The starting design is a nanobody modelled against the PRC barrel domain of ribosome maturation factor RimM from Exiguobacterium sp. It sits across the target's strands and neighboring loops.

Target: DEHEFYYHEIIGCEAVVDGEVIGVVDDIFETNGANDVWVIKRPGKSDALIPYIESVVQEIDVDAKRVVITPIPGM

Starting design: QWQLVESGGGLVQAGGSLRLSCTASGFTFSKQIMGWYRQTAGNEREWVAFITTGGSTLYADSVKGRFTISRDNAKNTVYLQMNSLKPEDTAVYYCAAKHRFTPTRSWGQGTPVTVSS

The predicted pose of the binder on its target:
């Protein structure tokens, strides 16, 4: 199942914004046929909710366990 | 077995308010993302809102500013406060618990909401 394989590869990755690790991808939530939402757990802060779209998720490196995210409103 | 039981649905006039509740059992409620969905006849189930384990929320555009999702982990209960109701909010409302690490959800049986003009 592509969704299970994809979730497995992404969950656990460090989330990087402007060169800084802000947290770890904890889970992925699917909405109304729109893009999945990545839930980022951040130490001492509320969860960040990141839409999986090209303008927001810049890079995914499953071997390095790292994803690069562009700052969005509400982060 | 994961069980979700919705309550609080009913008939309400446009502009009114209604509060839905969903009580969970059979799993560690505090570790699951919870959501509300709704469905009208002949259409796919539509996502309405979710709340993360840390309490962060997200809403569909159609309900933003009118609906509020919340959770009480001590009571294994998730709520949907629905204000400024419109006839187009008429649907069967379903509570969902998101299984971690997969797209799978466990669903309640639904609670019907009818908003009359």

The binder's I33 (CDR1), W47 (framework) and F50 (CDR2) gather around target F29. CDR2 also meets target D47 and L49, while CDR3 reaches target Y7, I11 and the stretch from D26 to E30. Numbering is sequential along each chain. All structures and binding outcomes here are computational estimates, and none has been measured. Each design edits the running best, initially the starting design.

What does R100H do in CDR3, where the arginine forms a salt bridge with target D26?

Result: Predicted affinity is about the same, and the edit is not kept. Histidine hydrogen-bonds to the backbone of target D26 and rests against D27, which may offset the lost bridge.

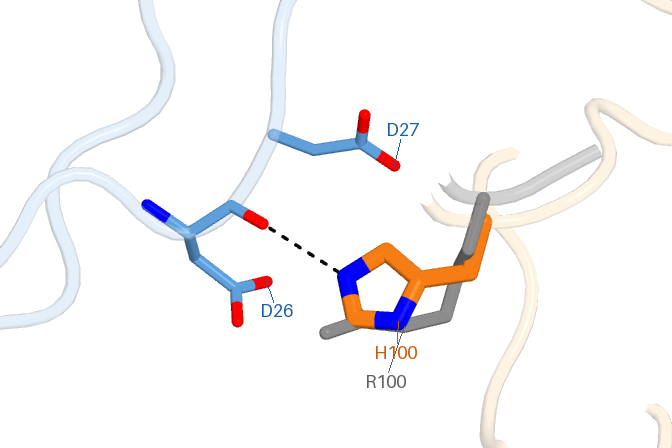
R100H beside target D26 and D27, with the old side chain gray, the new one orange and target residues blue. These views use one predicted model apiece and draw its polar contacts as dashes; the text counts only contacts that most of the models share.

What follows from F50G, T52Y and R100E? In CDR2, F50 covers target F29, V37 and L49, and T52 touches target V39 and hydrogen-bonds to D47. R100 pairs with target D26.

Result: The design is predicted to bind far worse and cannot be placed reliably. Lost aromatic contact, crowding at position 52 and repulsion from target D26 could each contribute.

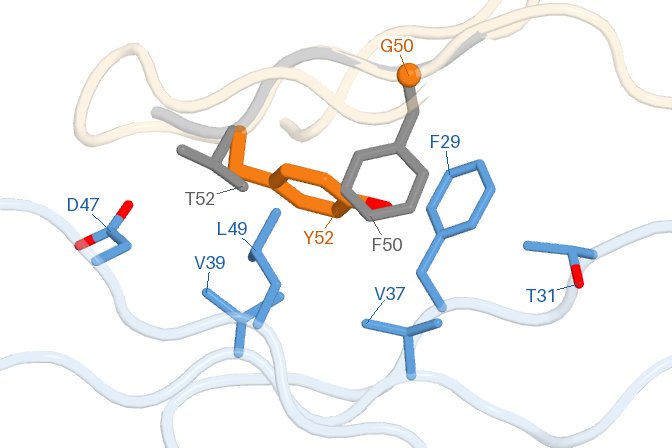
T52Y and F50G laid onto the earlier pose, near target F29, V37, V39 and D47.

How do T52L, K98R and T102W fare? T52 meets target V39 and D47. In CDR3, K98 bridges to target D27, bonds to the I28 backbone and lies against F29, while T102 grazes target Y7.

Result: Predicted affinity is far lower, with no dependable pose. Larger side chains may not fit, though the three effects cannot be separated.

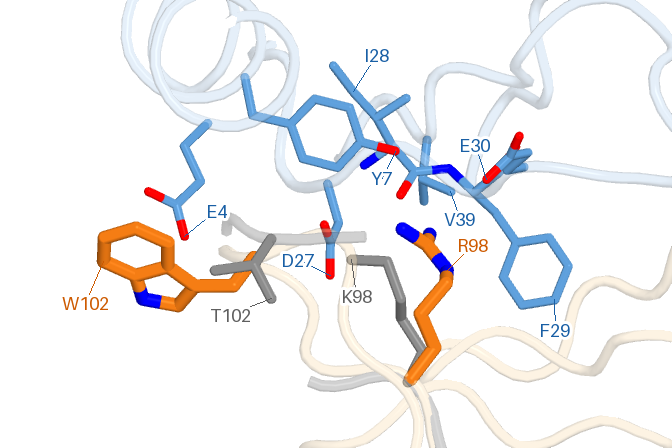
K98R and T102W laid onto the earlier pose, near target Y7, D27, I28 and F29.

What about P103R, replacing a CDR3 proline that rests on target Y7?

Result: The edit is computed to be favorable, giving a new running best. Arginine keeps the contact with target Y7 and adds a salt bridge to E30, the likely source of the gain.

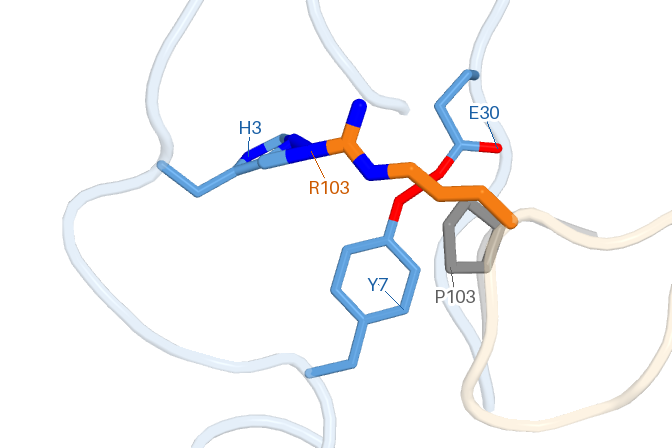
P103R with target H3, Y7 and E30.

How does R100V fare, given that R100 now engages both the side chain and backbone of target D26?

Result: Predicted affinity is lower. Valine only brushes target D27, and its short, nonpolar side chain replaces neither bond to D26, which probably explains the drop.

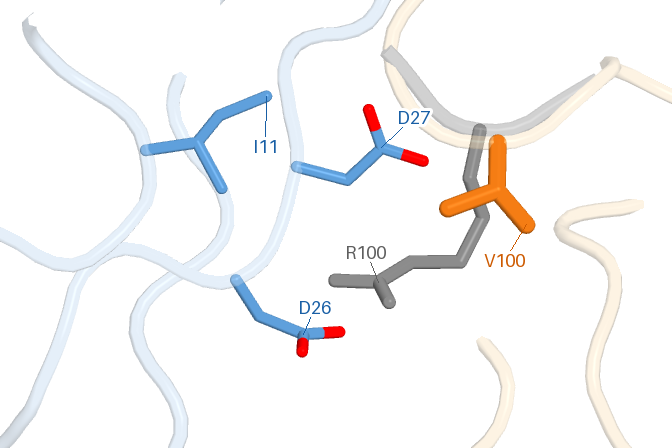
R100V with target I11, D26 and D27.

What happens with T52I, G54A and R103T? T52 touches target V39, both it and the G54 backbone in CDR2 hydrogen-bond to target D47, and R103 meets target Y7 and E30.

Result: This combination is computed to be strongly unfavorable, and its placement is uncertain. Losing the threonine hydroxyl and the arginine charge may matter, as may restricting a flexible glycine.

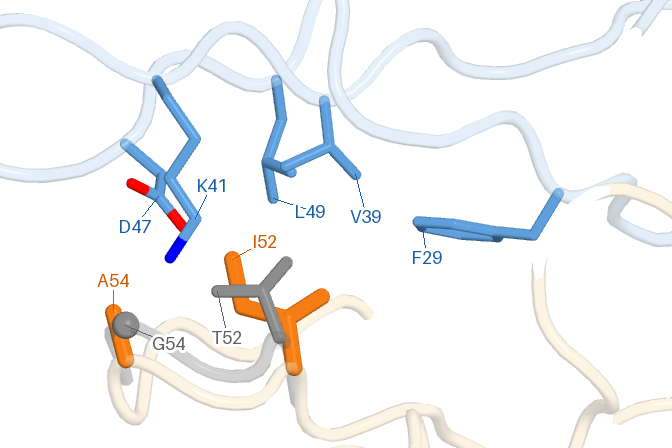
T52I and G54A with target V39, K41, D47 and L49.

What does S56D do in CDR2, where serine bonds to the backbone of target D47 and touches L49?

Result: The design is predicted to bind worse. Aspartate keeps the backbone bond but sits against target D47, so repulsion between the two acids is a likely cause.

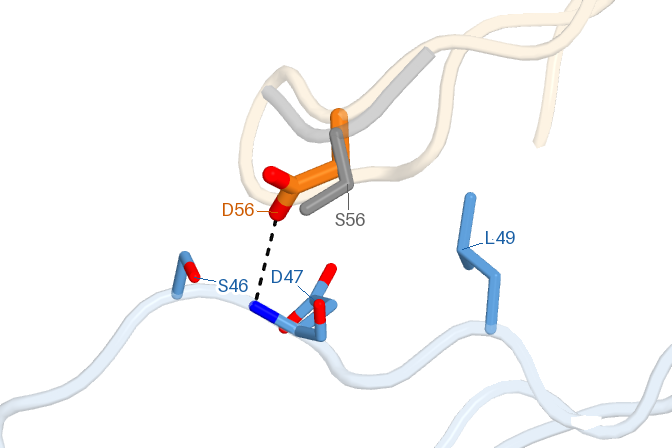
S56D with target S46, D47 and L49.

How do G54R, L58Q and R105K act together? The G54 backbone bonds to target D47, L58 in CDR2 skims target T31, V37 and L49, and R105 in CDR3 engages the backbone and charge of target E30.

Result: Predicted affinity is higher, and all three edits join the running best. R54 forms salt bridges with target D26 and D47 and lies against K41. Q58 makes only light contact, while K105 gives up the bridge to target E30, keeps the backbone bond and touches F29. Elsewhere, binder Y37 gains contacts with target F29 and E30, and binder T53 loses its bond to target K41. The new bridges plausibly help, but no edit is tested alone.

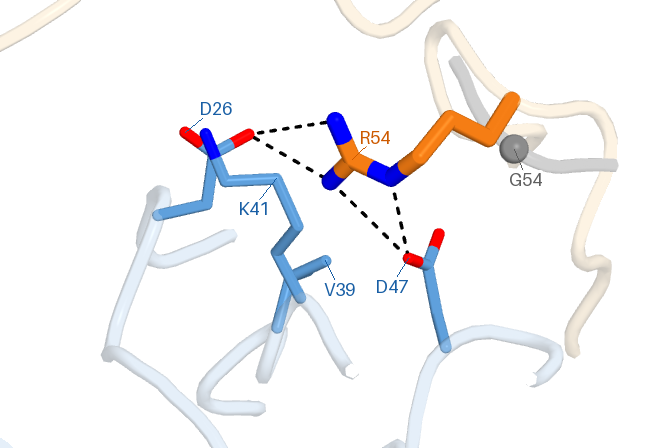
G54R with target D26, V39, K41 and D47.

What comes of S56I, R100E and R103L? S56 bonds to the backbone of target D47, R100 pairs with target D26, and R103 now engages target Y7, E30 and D36.

Result: The design is predicted to bind much worse, and no reliable pose emerges. Removing two positive charges and adding a negative one probably suits this acidic surface poorly.

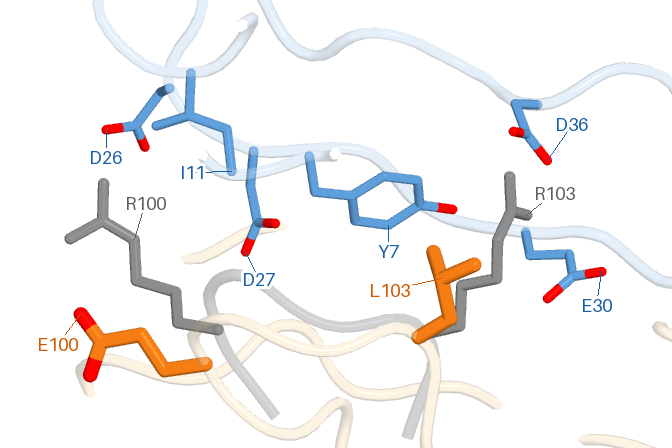
R103L and R100E laid onto the earlier pose, near target Y7, D26, E30 and D36.

What does R100H do in this running best, where R100 holds target D26 by a salt bridge and a backbone hydrogen bond?

Result: Predicted affinity is far lower, with no trustworthy placement. The same edit is neutral in the starting design, so tolerance for the mostly uncharged histidine seems to depend on the other binder residues.

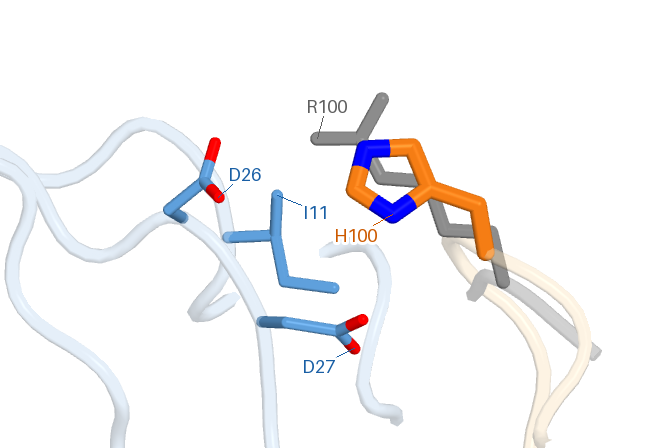
R100H with target I11, D26 and D27.

How does F50W fare, where phenylalanine contacts target F29, T31, V37 and L49?

Result: The edit is computed to be highly unfavorable and leaves the pose unresolved. Tryptophan's larger ring system may not fit this mostly hydrophobic patch.

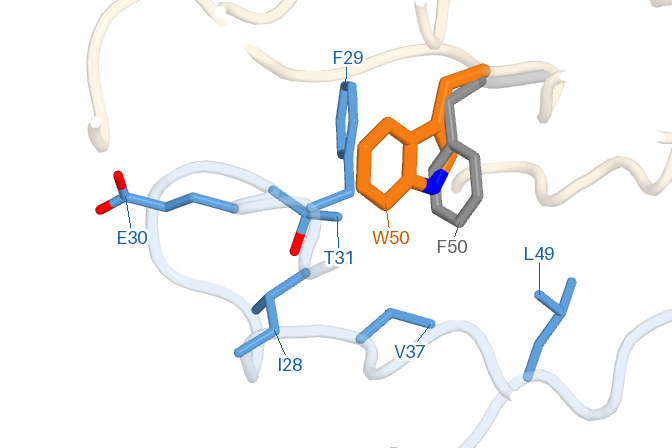
F50W laid onto the earlier pose, near target F29, T31, V37 and L49.

What about F101R, replacing a CDR3 ring that leans on target I11?

Result: The design is predicted to bind better and becomes the running best. Arginine still touches target I11, adds a salt bridge and a hydrogen bond to D26, and bonds through its own backbone to D27. These gains apparently outweigh R100 losing its bond to the target D26 backbone and R103 its bridge to target D36.

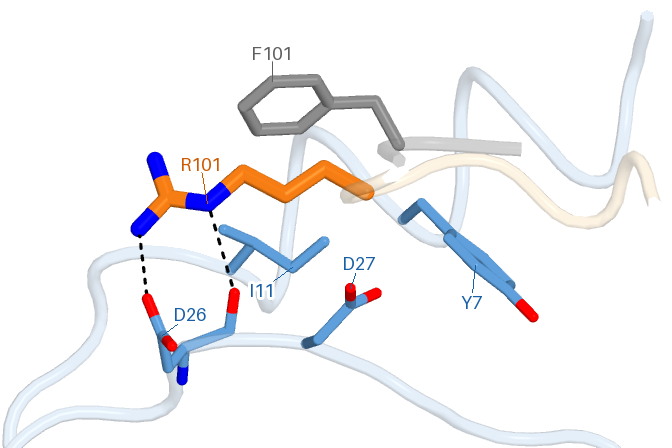
F101R with target Y7, I11, D26 and D27.

What follows from S56T, R101G and T102R? S56 meets target D47 and L49, R101 engages target I11, D26 and D27, and T102 lightly touches target Y7 and D27.

Result: Predicted affinity is lower. T56 preserves serine's contacts and R102 only grazes target Y7, while G101 retains just its backbone bond to target D27. Losing the R101 side chain is the likeliest cause, even though R100 regains its bond to the target D26 backbone.

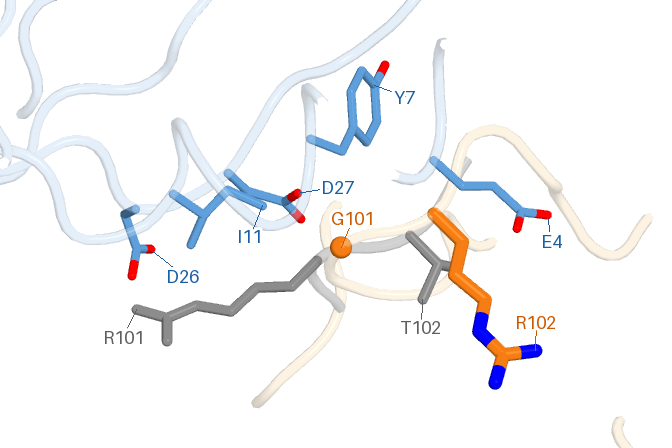
R101G and T102R with target Y7, I11, D26 and D27.

How do R54S, T102S and K105Y fare? R54 bridges target D26 and D47, T102 skims target Y7 and D27, and K105 meets target F29 and the E30 backbone.

Result: Together they are computed to be unfavorable. S54 hydrogen-bonds to target D47 but makes neither salt bridge. Contacts at positions 102 and 105 are unchanged, which suggests that the loss arises at 54.

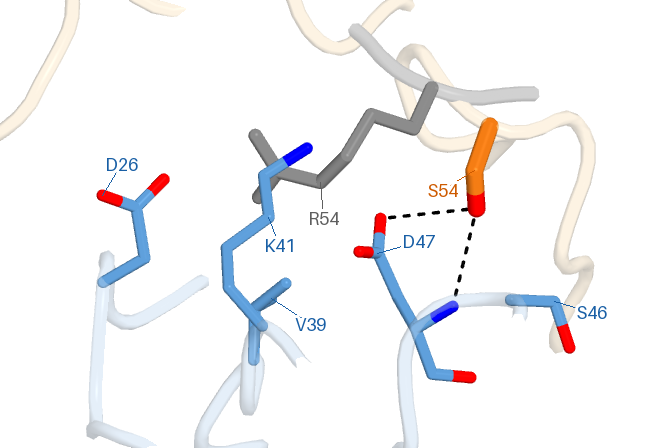
R54S with target D26, K41 and D47.

What does R100H do with R101 alongside, now that R100 makes only its salt bridge to target D26?

Result: The design is predicted to bind far worse and has no credible pose. The neighboring arginine apparently cannot compensate, though the contacts do not explain so large a drop.

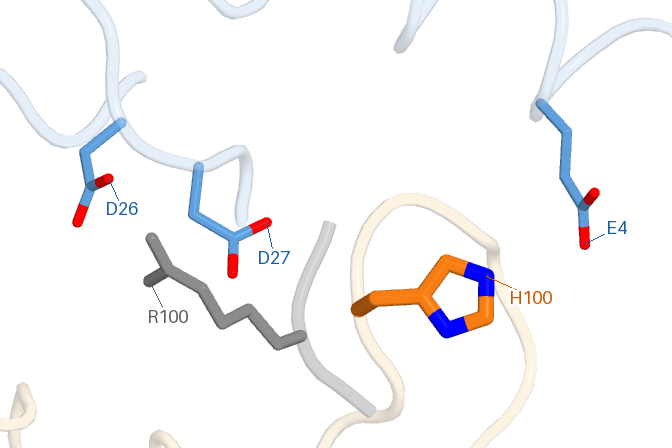
R100H laid onto the earlier pose, near target E4, D26 and D27.

What happens with K98I, where lysine pairs with target D27, bonds to the I28 backbone and lies along F29?

Result: Predicted affinity is much lower, and the binder's position is uncertain. Isoleucine can make neither polar bond. The earlier design containing K98R also fares poorly, so shape may matter along with charge.

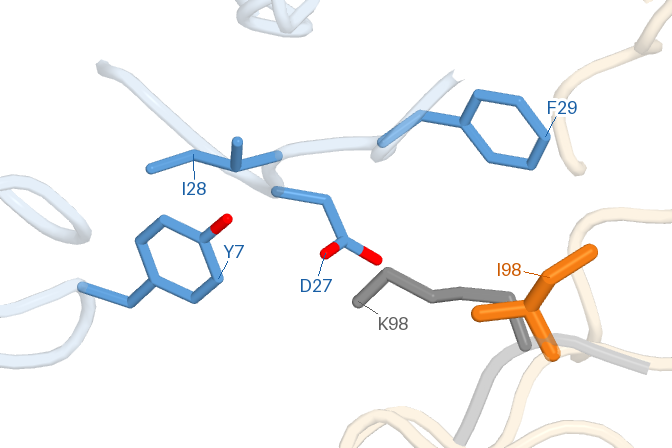
K98I with target Y7, D27, I28 and F29.

What does T52L do alone, where threonine touches target V39 and hydrogen-bonds to D47?

Result: It is computed to be strongly unfavorable, with no reliable placement. Leucine is larger and lacks the hydroxyl. A need for a small polar residue would also fit the designs containing T52Y and T52I.

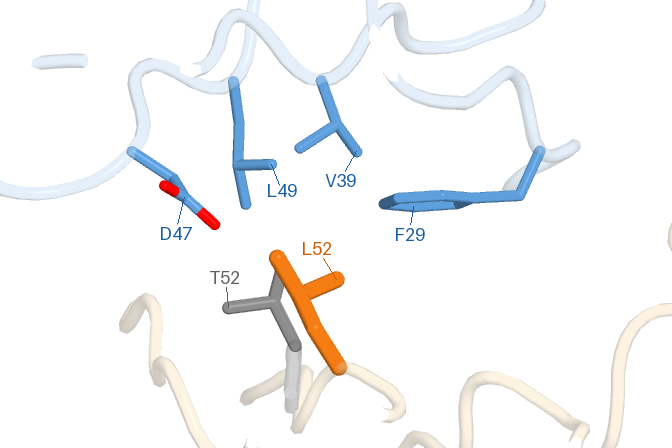
T52L with target F29, V39, D47 and L49.

What comes of R54G, T57S and R101G? R54 bridges target D26 and D47, T57 in CDR2 brushes target L49, and R101 engages target I11, D26 and D27.

Result: The design is predicted to bind worse. The glycines keep only backbone bonds to target D47 and D27, and S57 remains peripheral. Binder T53 and R100 each recover a hydrogen bond, probably too little to replace the lost salt bridges.

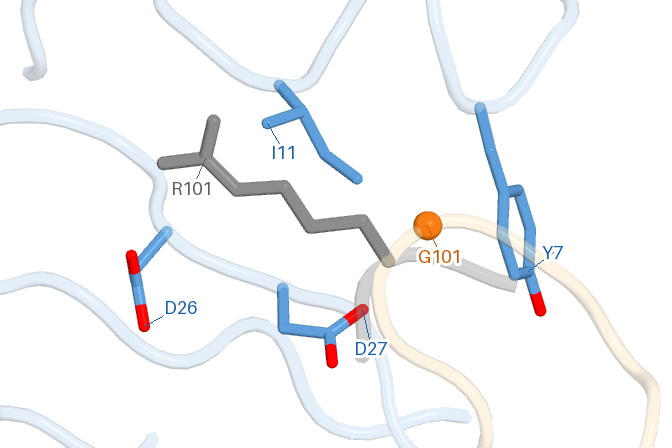
R101G with target Y7, I11, D26 and D27.

The best design overall carries G54R, L58Q, F101R, P103R and R105K. Its predicted affinity is far higher than the starting design's, and its interface is modelled with confidence.

Best design: QWQLVESGGGLVQAGGSLRLSCTASGFTFSKQIMGWYRQTAGNEREWVAFITTRGSTQYADSVKGRFTISRDNAKNTVYLQMNSLKPEDTAVYYCAAKHRRTRTKSWGQGTPVTVSS

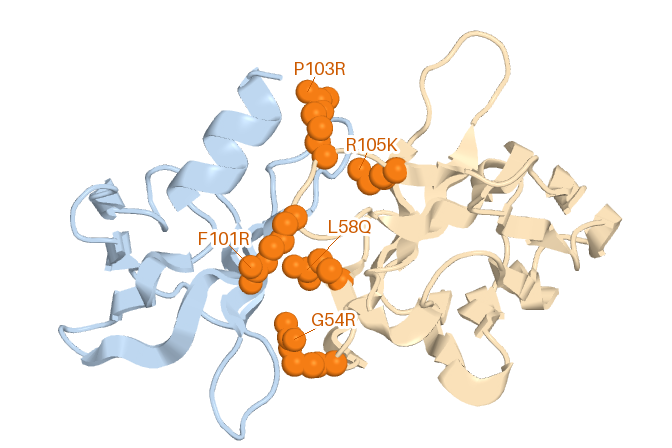
The whole final complex, with the target pale blue, the binder pale orange and side chains that differ from the start as orange spheres.

Against this target, the predictions favor a snug hydrophobic center bordered by positive charge. Binder I33, Y37, W47 and F50 surround target F29, with phenylalanine preferred at 50. Around them, the favored residues are arginines at 54, 100 and 101 facing target D26 (R54 also reaching D47), arginine at 103 facing target E30, and lysine at 98 facing target D27. Small hydroxyl side chains at binder positions 52 and 56 suit target D47.

The predictions disfavor extra bulk at 50 or 52, an acid at 56, and a hydrophobic replacement for K98. They also weigh against removing the interface arginines, including by histidine at 100, which is tolerated only in the starting design.